The target is an antibiotic biosynthesis monooxygenase from Actinomycetes.

Target sequence: MILRLWRGWTDPDLTAAYEELLTGRIAPAIMARGIPGLHDLTVLRRHPQELDPAEGGEVLTAMTFADLDAVAAFTGGDPRASVVPPAARALLTRFDAHSQHYTTVQRFGG

Starting binder: MENLSKEEKERINRIADYYIAEVEYYSNRFIRKGKKQGDIELIRKAAFFQFDIIDPLNQIKRAYQ

A model of the two together, with the target as the first chain:
Amino acid sequence: MILRLWRGWTDPDLTAAYEELLTGRIAPAIMARGIPGLHDLTVLRRHPQELDPAEGGEVLTAMTFADLDAVAAFTGGDPRASVVPPAARALLTRFDAHSQHYTTVQRFGG
Amino acid sequence: MENLSKEEKERINRIADYYIAEVEYYSNRFIRKGKKQGDIELIRKAAFFQFDIIDPLNQIKRAYQ
């Protein structure tokens, strides 16, 4: 199980527009591709009080894949490559140049 | 979907590529203008071109590979 994380940052007045594009268009389009081994996609907003006011908003995309081959199928080659549509790029002040990938070691729940 | 010849599949891909390129040209113009003018609606129009036109054309290309 691979967790893929990717962060994007917006000016404060553009966070809502970016989230709307991400949740309304980008994420549904990714899931509709039916990529074998892509299990889920979660969009998370960092708590604004944790951010420098000058940084605006931080939005995290978290995707769960069966393995790195599934990640490579999503990216079209290099698993670390970011997948940033031009309209999303236009709303972001900065973003992770590469996504981070984590192997699940153990999960605790209760 | 019926079996298409190699030539028919190549023709479908060329037609899709032509329209993808045309729509990308206008989408990029909307993005540049939207960023320059701070106009979110132009960015939303560019997203429409990508997700409602370009993506379906790419799906057609994949179906006829």

All structures and outcomes described here come from computation, and none has been measured.

## Trial 1

K35T/F48V/F51E is predicted to impair binding relative to the starting design, which serves as the baseline. There, binder F51 in helix 2 rests against target R25, I26 and A29, binder K35 in helix 1 meets target A90, and binder F48 has no consistent partner. The variant cannot be placed reliably. A carboxylate is plausibly a poor substitute for a ring on this largely nonpolar patch, although the three changes cannot be separated.

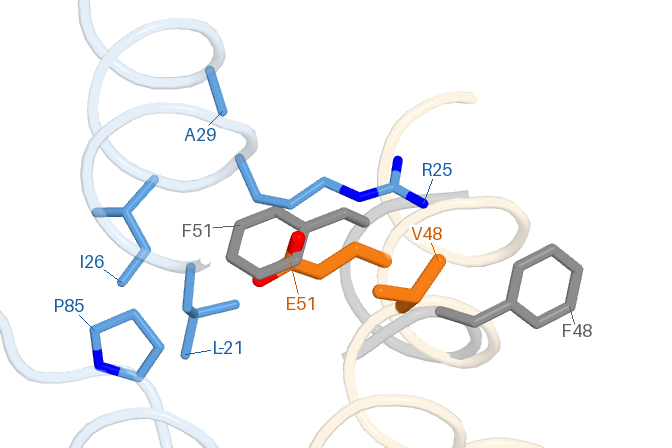
F51E and F48V overlaid on the baseline pose, with old side chains gray, new ones orange, and target L21, R25, I26, A29 and P85 blue. These views use one predicted model apiece and draw its polar contacts as dashes; some don't hold up in repeat predictions, and the text doesn't count them.

## Trial 2

The Q50N/F51I/D52N variant is expected to be a weaker binder than the baseline. Binder D52 gives up the charge behind its salt bridge to target R25, the flat F51 ring becomes a smaller branched group, and Q50 has no stable contact to lose. With no dependable model of the complex, a poorer fit around target R25 is only an inference.

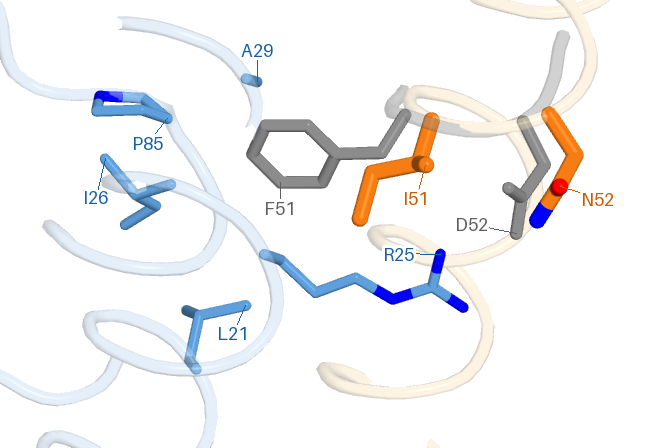
F51I and D52N overlaid on the baseline pose beside target L21, R25, I26, A29 and P85.

## Trial 3

I31E/I40T/R44F is predicted to weaken binding. In the baseline, binder I31 lies against target P86, A87 and A90, binder I40 covers target L14 and A17, and binder R44 pairs with target E20. The changes put polar groups opposite nonpolar residues and a ring opposite a charge, which may explain why no clear binding mode emerges.

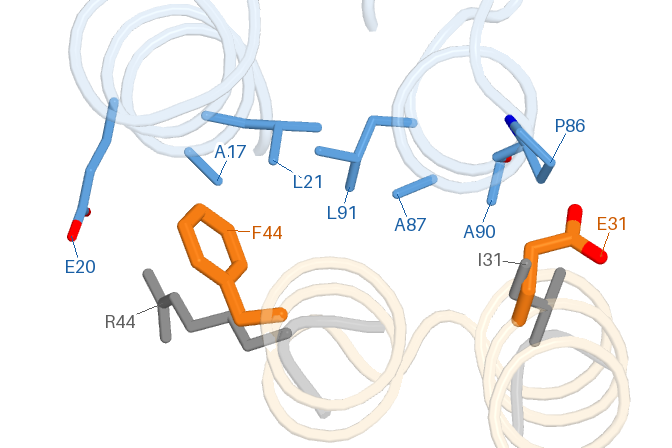
I31E and R44F with target A17, E20, P86, A87 and A90.

## Trial 4

With K35W/R44L/F51V, the design is expected to bind more weakly, and its position on the target is uncertain. Leucine cannot maintain the salt bridge from binder R44 to target E20, and valine offers target R25, I26 and A29 less surface than phenylalanine does. A bulky tryptophan at the position facing target A90 apparently does not compensate.

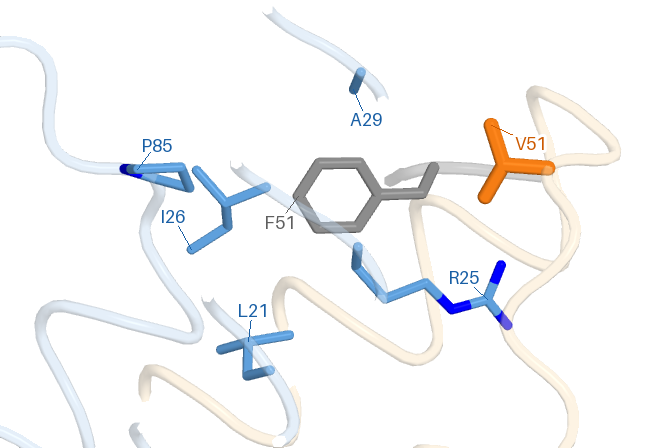
F51V overlaid on the baseline pose among target L21, R25, I26, A29 and P85.

## Trial 5

Impaired binding is predicted for I43V/A47Q/D52L. Baseline I43 contacts target A87, A90 and L91, while binder A47 only grazes target L21 and A87. Glutamine brings a polar amide to that nonpolar site, and leucine at 52 removes the charge paired with target R25. Either could matter, but the variant yields no trustworthy contacts to distinguish them.

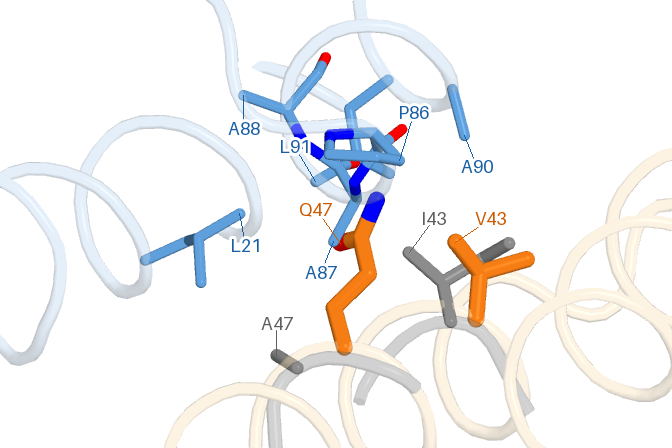
I43V and A47Q overlaid on the baseline pose near target L21, A87, A90 and L91.

## Trial 6

R44D/A47S/D52F is expected to give a weaker binder, with no well-defined placement. The changes remove the binder's salt-bridge partners for both target E20 and R25, and aspartate at 44 may repel E20. Serine at 47 also adds a hydroxyl near target L21 and A87, whose side chains cannot hydrogen-bond to it.

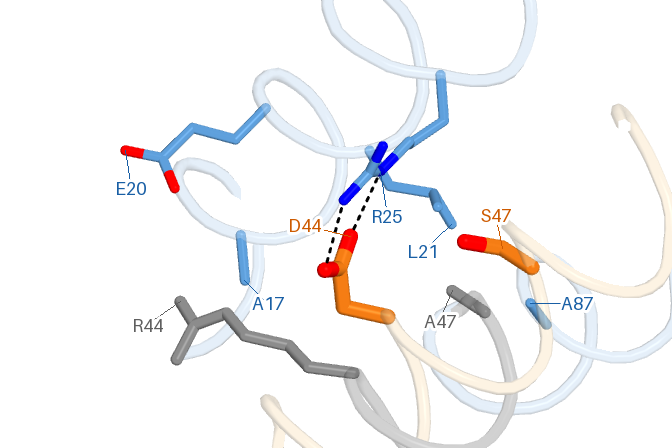
R44D and A47S with target A17, E20, L21, R25 and A87.

## Trial 7

Introducing I31W/D52Y/D55W is predicted to impair binding. Large aromatics replace the isoleucine against target P86, A87 and A90, the aspartate paired with target R25, and the aspartate that skims target A29. Crowding and the lost charge pair are possible causes, though the modelled complex is too uncertain to show either.

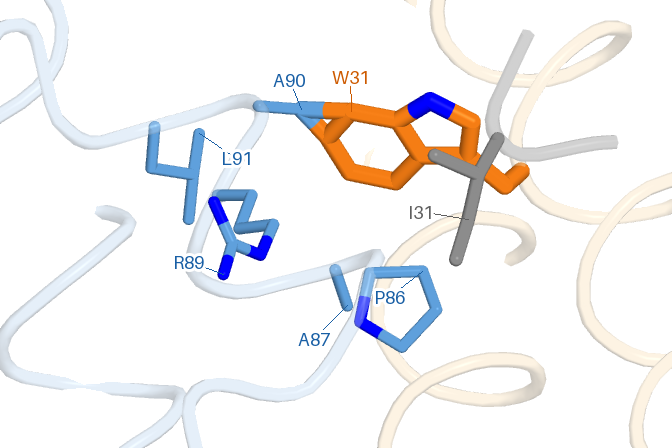
I31W beside target P86, A87, R89, A90 and L91.

## Trial 8

The R44Y/Q50Y/F51E design is expected to bind less strongly than the baseline and has no reliable orientation. Tyrosine at 44 lacks the positive charge that complements target E20, and glutamate at 51 withdraws the ring from target R25, I26 and A29. Both are plausible costs, while binder Q50 has no persistent contact by which to judge its replacement.

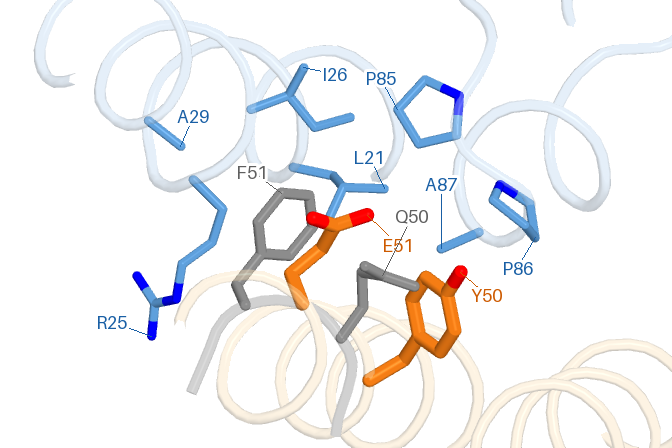
F51E and Q50Y with target L21, R25, I26, A29, P85, P86 and A87.

## Trial 9

K35G/I43L/R44K is predicted to reduce binding strength. Leucine keeps a nonpolar group opposite target A87, A90 and L91, and lysine keeps a positive charge for target E20, yet no convincing complex results. Side-chain shape may therefore matter. Alternatively, glycine at 35 removes the side chain touching target A90 and could loosen binder helix 1.

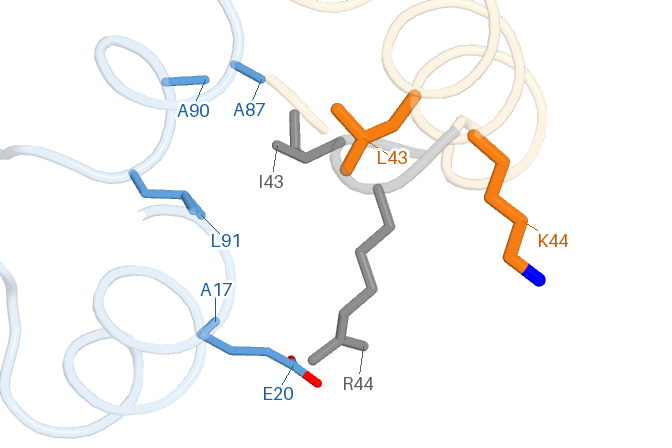
I43L and R44K overlaid on the baseline pose near target A17, E20, A87, A90 and L91.

## Trial 10

A weaker binder is expected from A47E/F51V/D52Q, so the starting design remains the baseline. The changes place a charge near target L21 and A87, shrink the group covering target I26 and A29, and neutralize the partner of target R25. Each is a possible liability, and the variant's placement is unresolved.

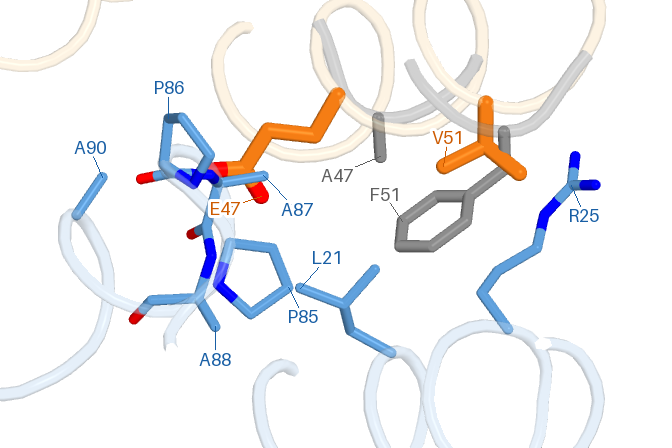
F51V and A47E overlaid on the baseline pose beside target L21, R25, P85, P86 and A87.

## Trial 11

E2K/I40V/I54Q is predicted to improve binding greatly, and all three changes enter the baseline. Binder V40 contacts target D13 and L14, where isoleucine meets L14 and A17. Binder Q54 now brushes target P86, while position 2, in a loop, has no lasting contact before or after.

Unchanged residues also rearrange. Binder E24 gains target P86 as binder I31 leaves it, binder I43 trades target A87 for L14, and binder K35 replaces its packing against target A90 with a hydrogen bond to that residue's backbone. A smaller residue at 40 or a polar one at 54 may let the helices seat better, but no single change can be credited.

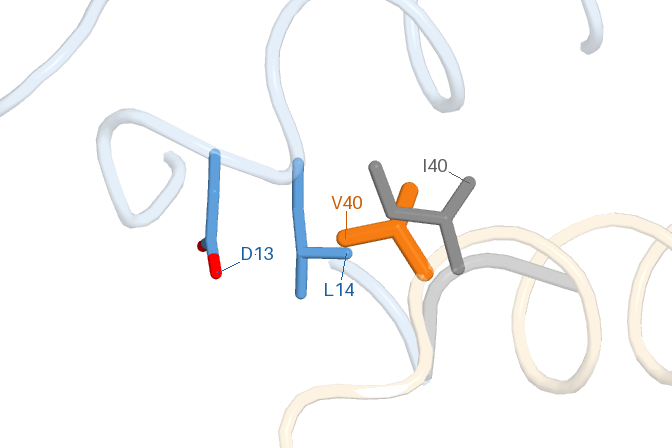
I40V with target D13 and L14, the previous binder overlaid on the new pose.

## Trial 12

F30P/Q50L/Q54H is predicted to impair binding severely. In the new baseline, binder Q50 lies against target P86 and A87, binder Q54 lightly touches P86, and binder F30 makes no regular target contact. Proline lacks the backbone NH that a helix needs, so it may distort helix 1. The variant has no credible placement, and disruption near target P86 is also possible.

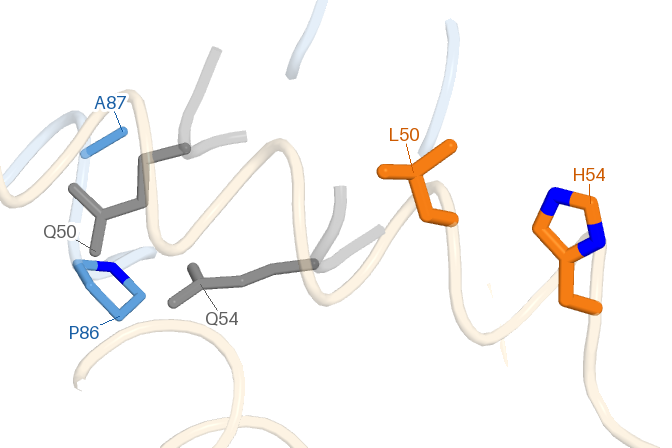
Q50L and Q54H overlaid on the baseline pose beside target P86 and A87.

## Trial 13

The Q37E/I43V/A47V variant is expected to be a stronger binder and becomes the baseline. Alanine at binder position 47 contacts only target L91, whereas valine reaches L21, A87 and L91. Binder V43 retains target L14, position 37 remains without a stable partner, and binder V40 loses target D13. Better filling of the nonpolar site at 47 is the likeliest explanation, although that change is not tested alone.

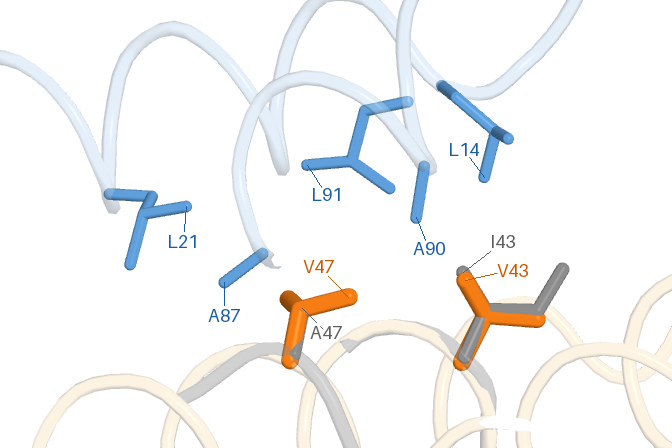
A47V and I43V with target L14, L21, A87, A90 and L91.

## Trial 14

For Q50D/F51L/Q54M, the prediction is much weaker binding, without a dependable arrangement of the chains. Baseline F51 now spans target L21, R25, I26, A29 and P85, a surface that leucine probably cannot cover as fully. Aspartate at 50 also puts a shorter, charged group by target P86 and A87, and methionine restores nonpolar character at 54.

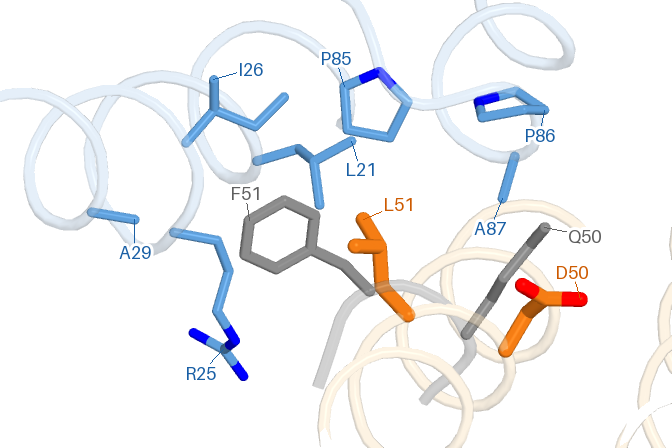
F51L and Q50D among target L21, R25, I26, A29, P85, P86 and A87.

## Trial 15

V47Y/F51E/D55F is expected to produce a far weaker binder. Tyrosine may be too large for the space valine occupies between target L21, A87 and L91, and glutamate again replaces the broadly engaged binder F51. Binder D55 has only a glancing contact with target A29 to lose. These readings rest on the baseline, since the variant cannot be positioned with confidence.

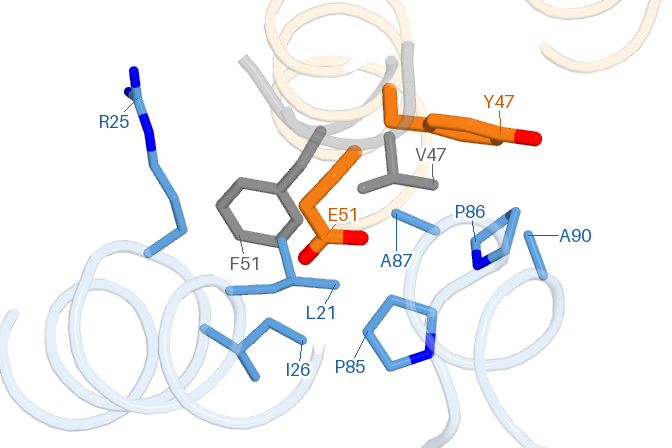
F51E and V47Y with target L21, R25, I26, P85 and A87.

## Trial 16

E24W/K35N/F51Y is predicted to impair binding substantially. Baseline K35 forms a salt bridge with target D11 and a hydrogen bond to the target A90 backbone. The shorter, neutral asparagine makes neither and merely grazes target L14. Binder W24 keeps target P86, and binder Y51 retains most of the ring's partners, exchanging target A29 for A87.

Elsewhere, binder V40 moves from target L14 to D13, binder V47 loses target L21, and binder Q50 leaves target P86 while gaining a hydrogen bond to the A87 backbone. The lost lysine interactions and nonpolar contacts probably outweigh these gains.

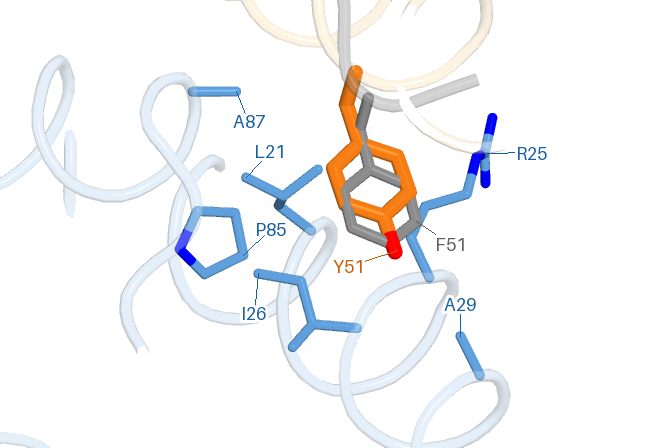
F51Y surrounded by target L21, R25, I26, A29, P85 and A87.

## Trial 17

With K35F/V47M/D52Q, a much weaker binder is expected, and no reliable complex is obtained. Neutral residues replace the binder's partners for target D11 and R25, and phenylalanine cannot donate the hydrogen bond to the target A90 backbone. Methionine remains nonpolar but may fit between target L21, A87 and L91 less neatly than compact valine.

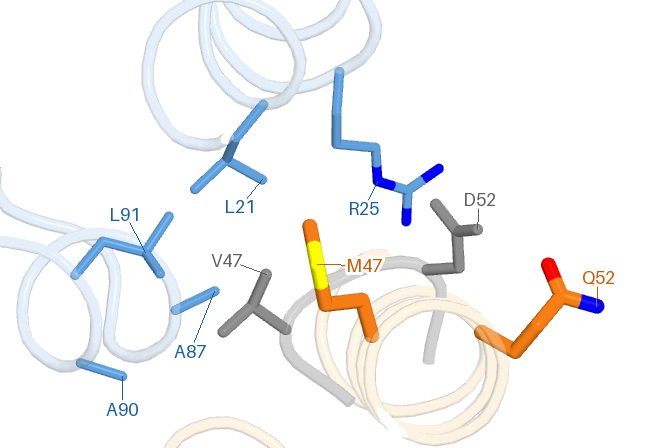
V47M and D52Q with target L21, R25, A87, A90 and L91.

## Trial 18

K35Y/V43L/F51W is predicted to impair binding sharply. The binder shifts, and none of the new side chains holds a consistent contact. Position 35 gives up target D11 and A90, position 43 target L14, and position 51 the whole patch around target I26. Binder R44 also leaves target A17, and binder Q50 leaves target P86 and A87. The combined bulk may be more than the baseline arrangement can accommodate.

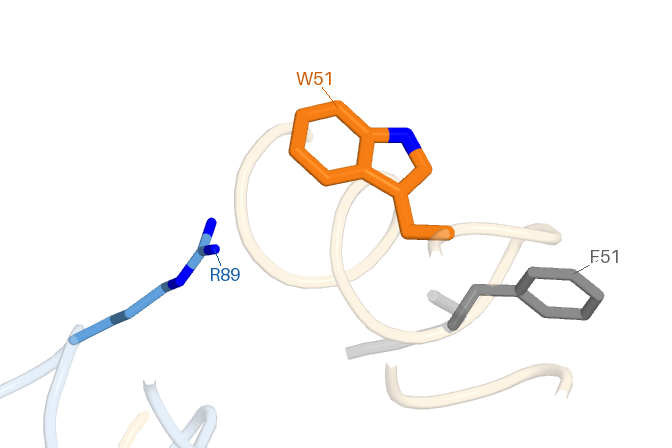
F51W with target R89, the baseline binder overlaid on the variant's pose.

## Trial 19

The E24D/I31L/D52T variant is expected to be a weaker binder and is not kept. Baseline D52 both lies against target R25 and forms a salt bridge with it, whereas threonine only skims it. The shorter binder D24 scarcely reaches target P86, binder L31 preserves the contact with target A90, and binder F51 loses target L21. The missing charge pair and reduced packing are both plausible causes.

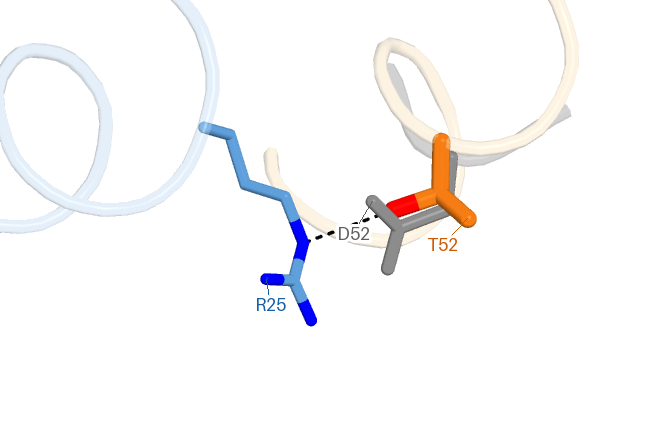
D52T beside target R25.

## The resulting design and what the target favors

The best design carries E2K/I40V/I54Q from trial 11 and Q37E/I43V/A47V from trial 13. It is predicted to bind far more strongly than the starting design, through a confidently modelled interface.

Final binder: MKNLSKEEKERINRIADYYIAEVEYYSNRFIRKGKKEGDVELVRKAVFFQFDIQDPLNQIKRAYQ

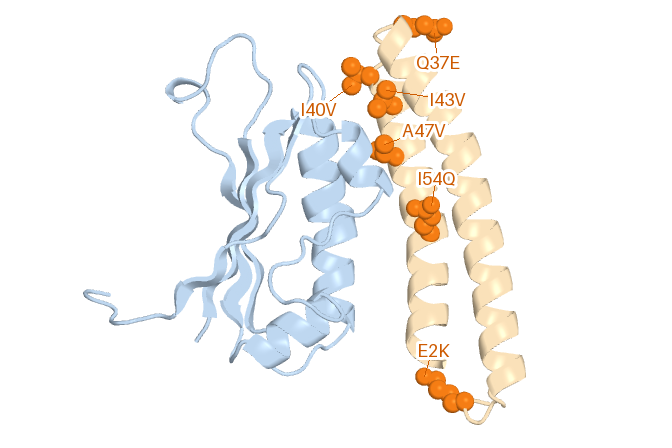
The whole final complex, with the target pale blue, the binder pale orange, and side chains that differ from the start as orange spheres.

The predictions favor a closely fitted nonpolar face on binder helix 2. Phenylalanine at 51 covers target L21, R25, I26, A29 and P85, and a compact hydrophobic valine at 47 sits between target L21, A87 and L91. Valines at 40 and 43 meet target L14, and binder F48 lies along target E20, L21 and R25. Binder E24, Q50 and I31 together cover target P86, A87 and A90.

Around this face, the predictions favor complementary charges: lysine at binder position 35 for target D11 and the A90 backbone, arginine at 44 for target E20, and aspartate at 52 for target R25. Binder R62 sits against the like-charged target R33, a possible cost that no trial examines.

The predictions argue against removing those salt bridges, placing polar or much larger residues at 47, or putting proline or glycine into helix 1. Every variant that replaces binder F51, even with another aromatic, is expected to bind more weakly. Because each trial combines changes, these preferences for individual positions remain inferences.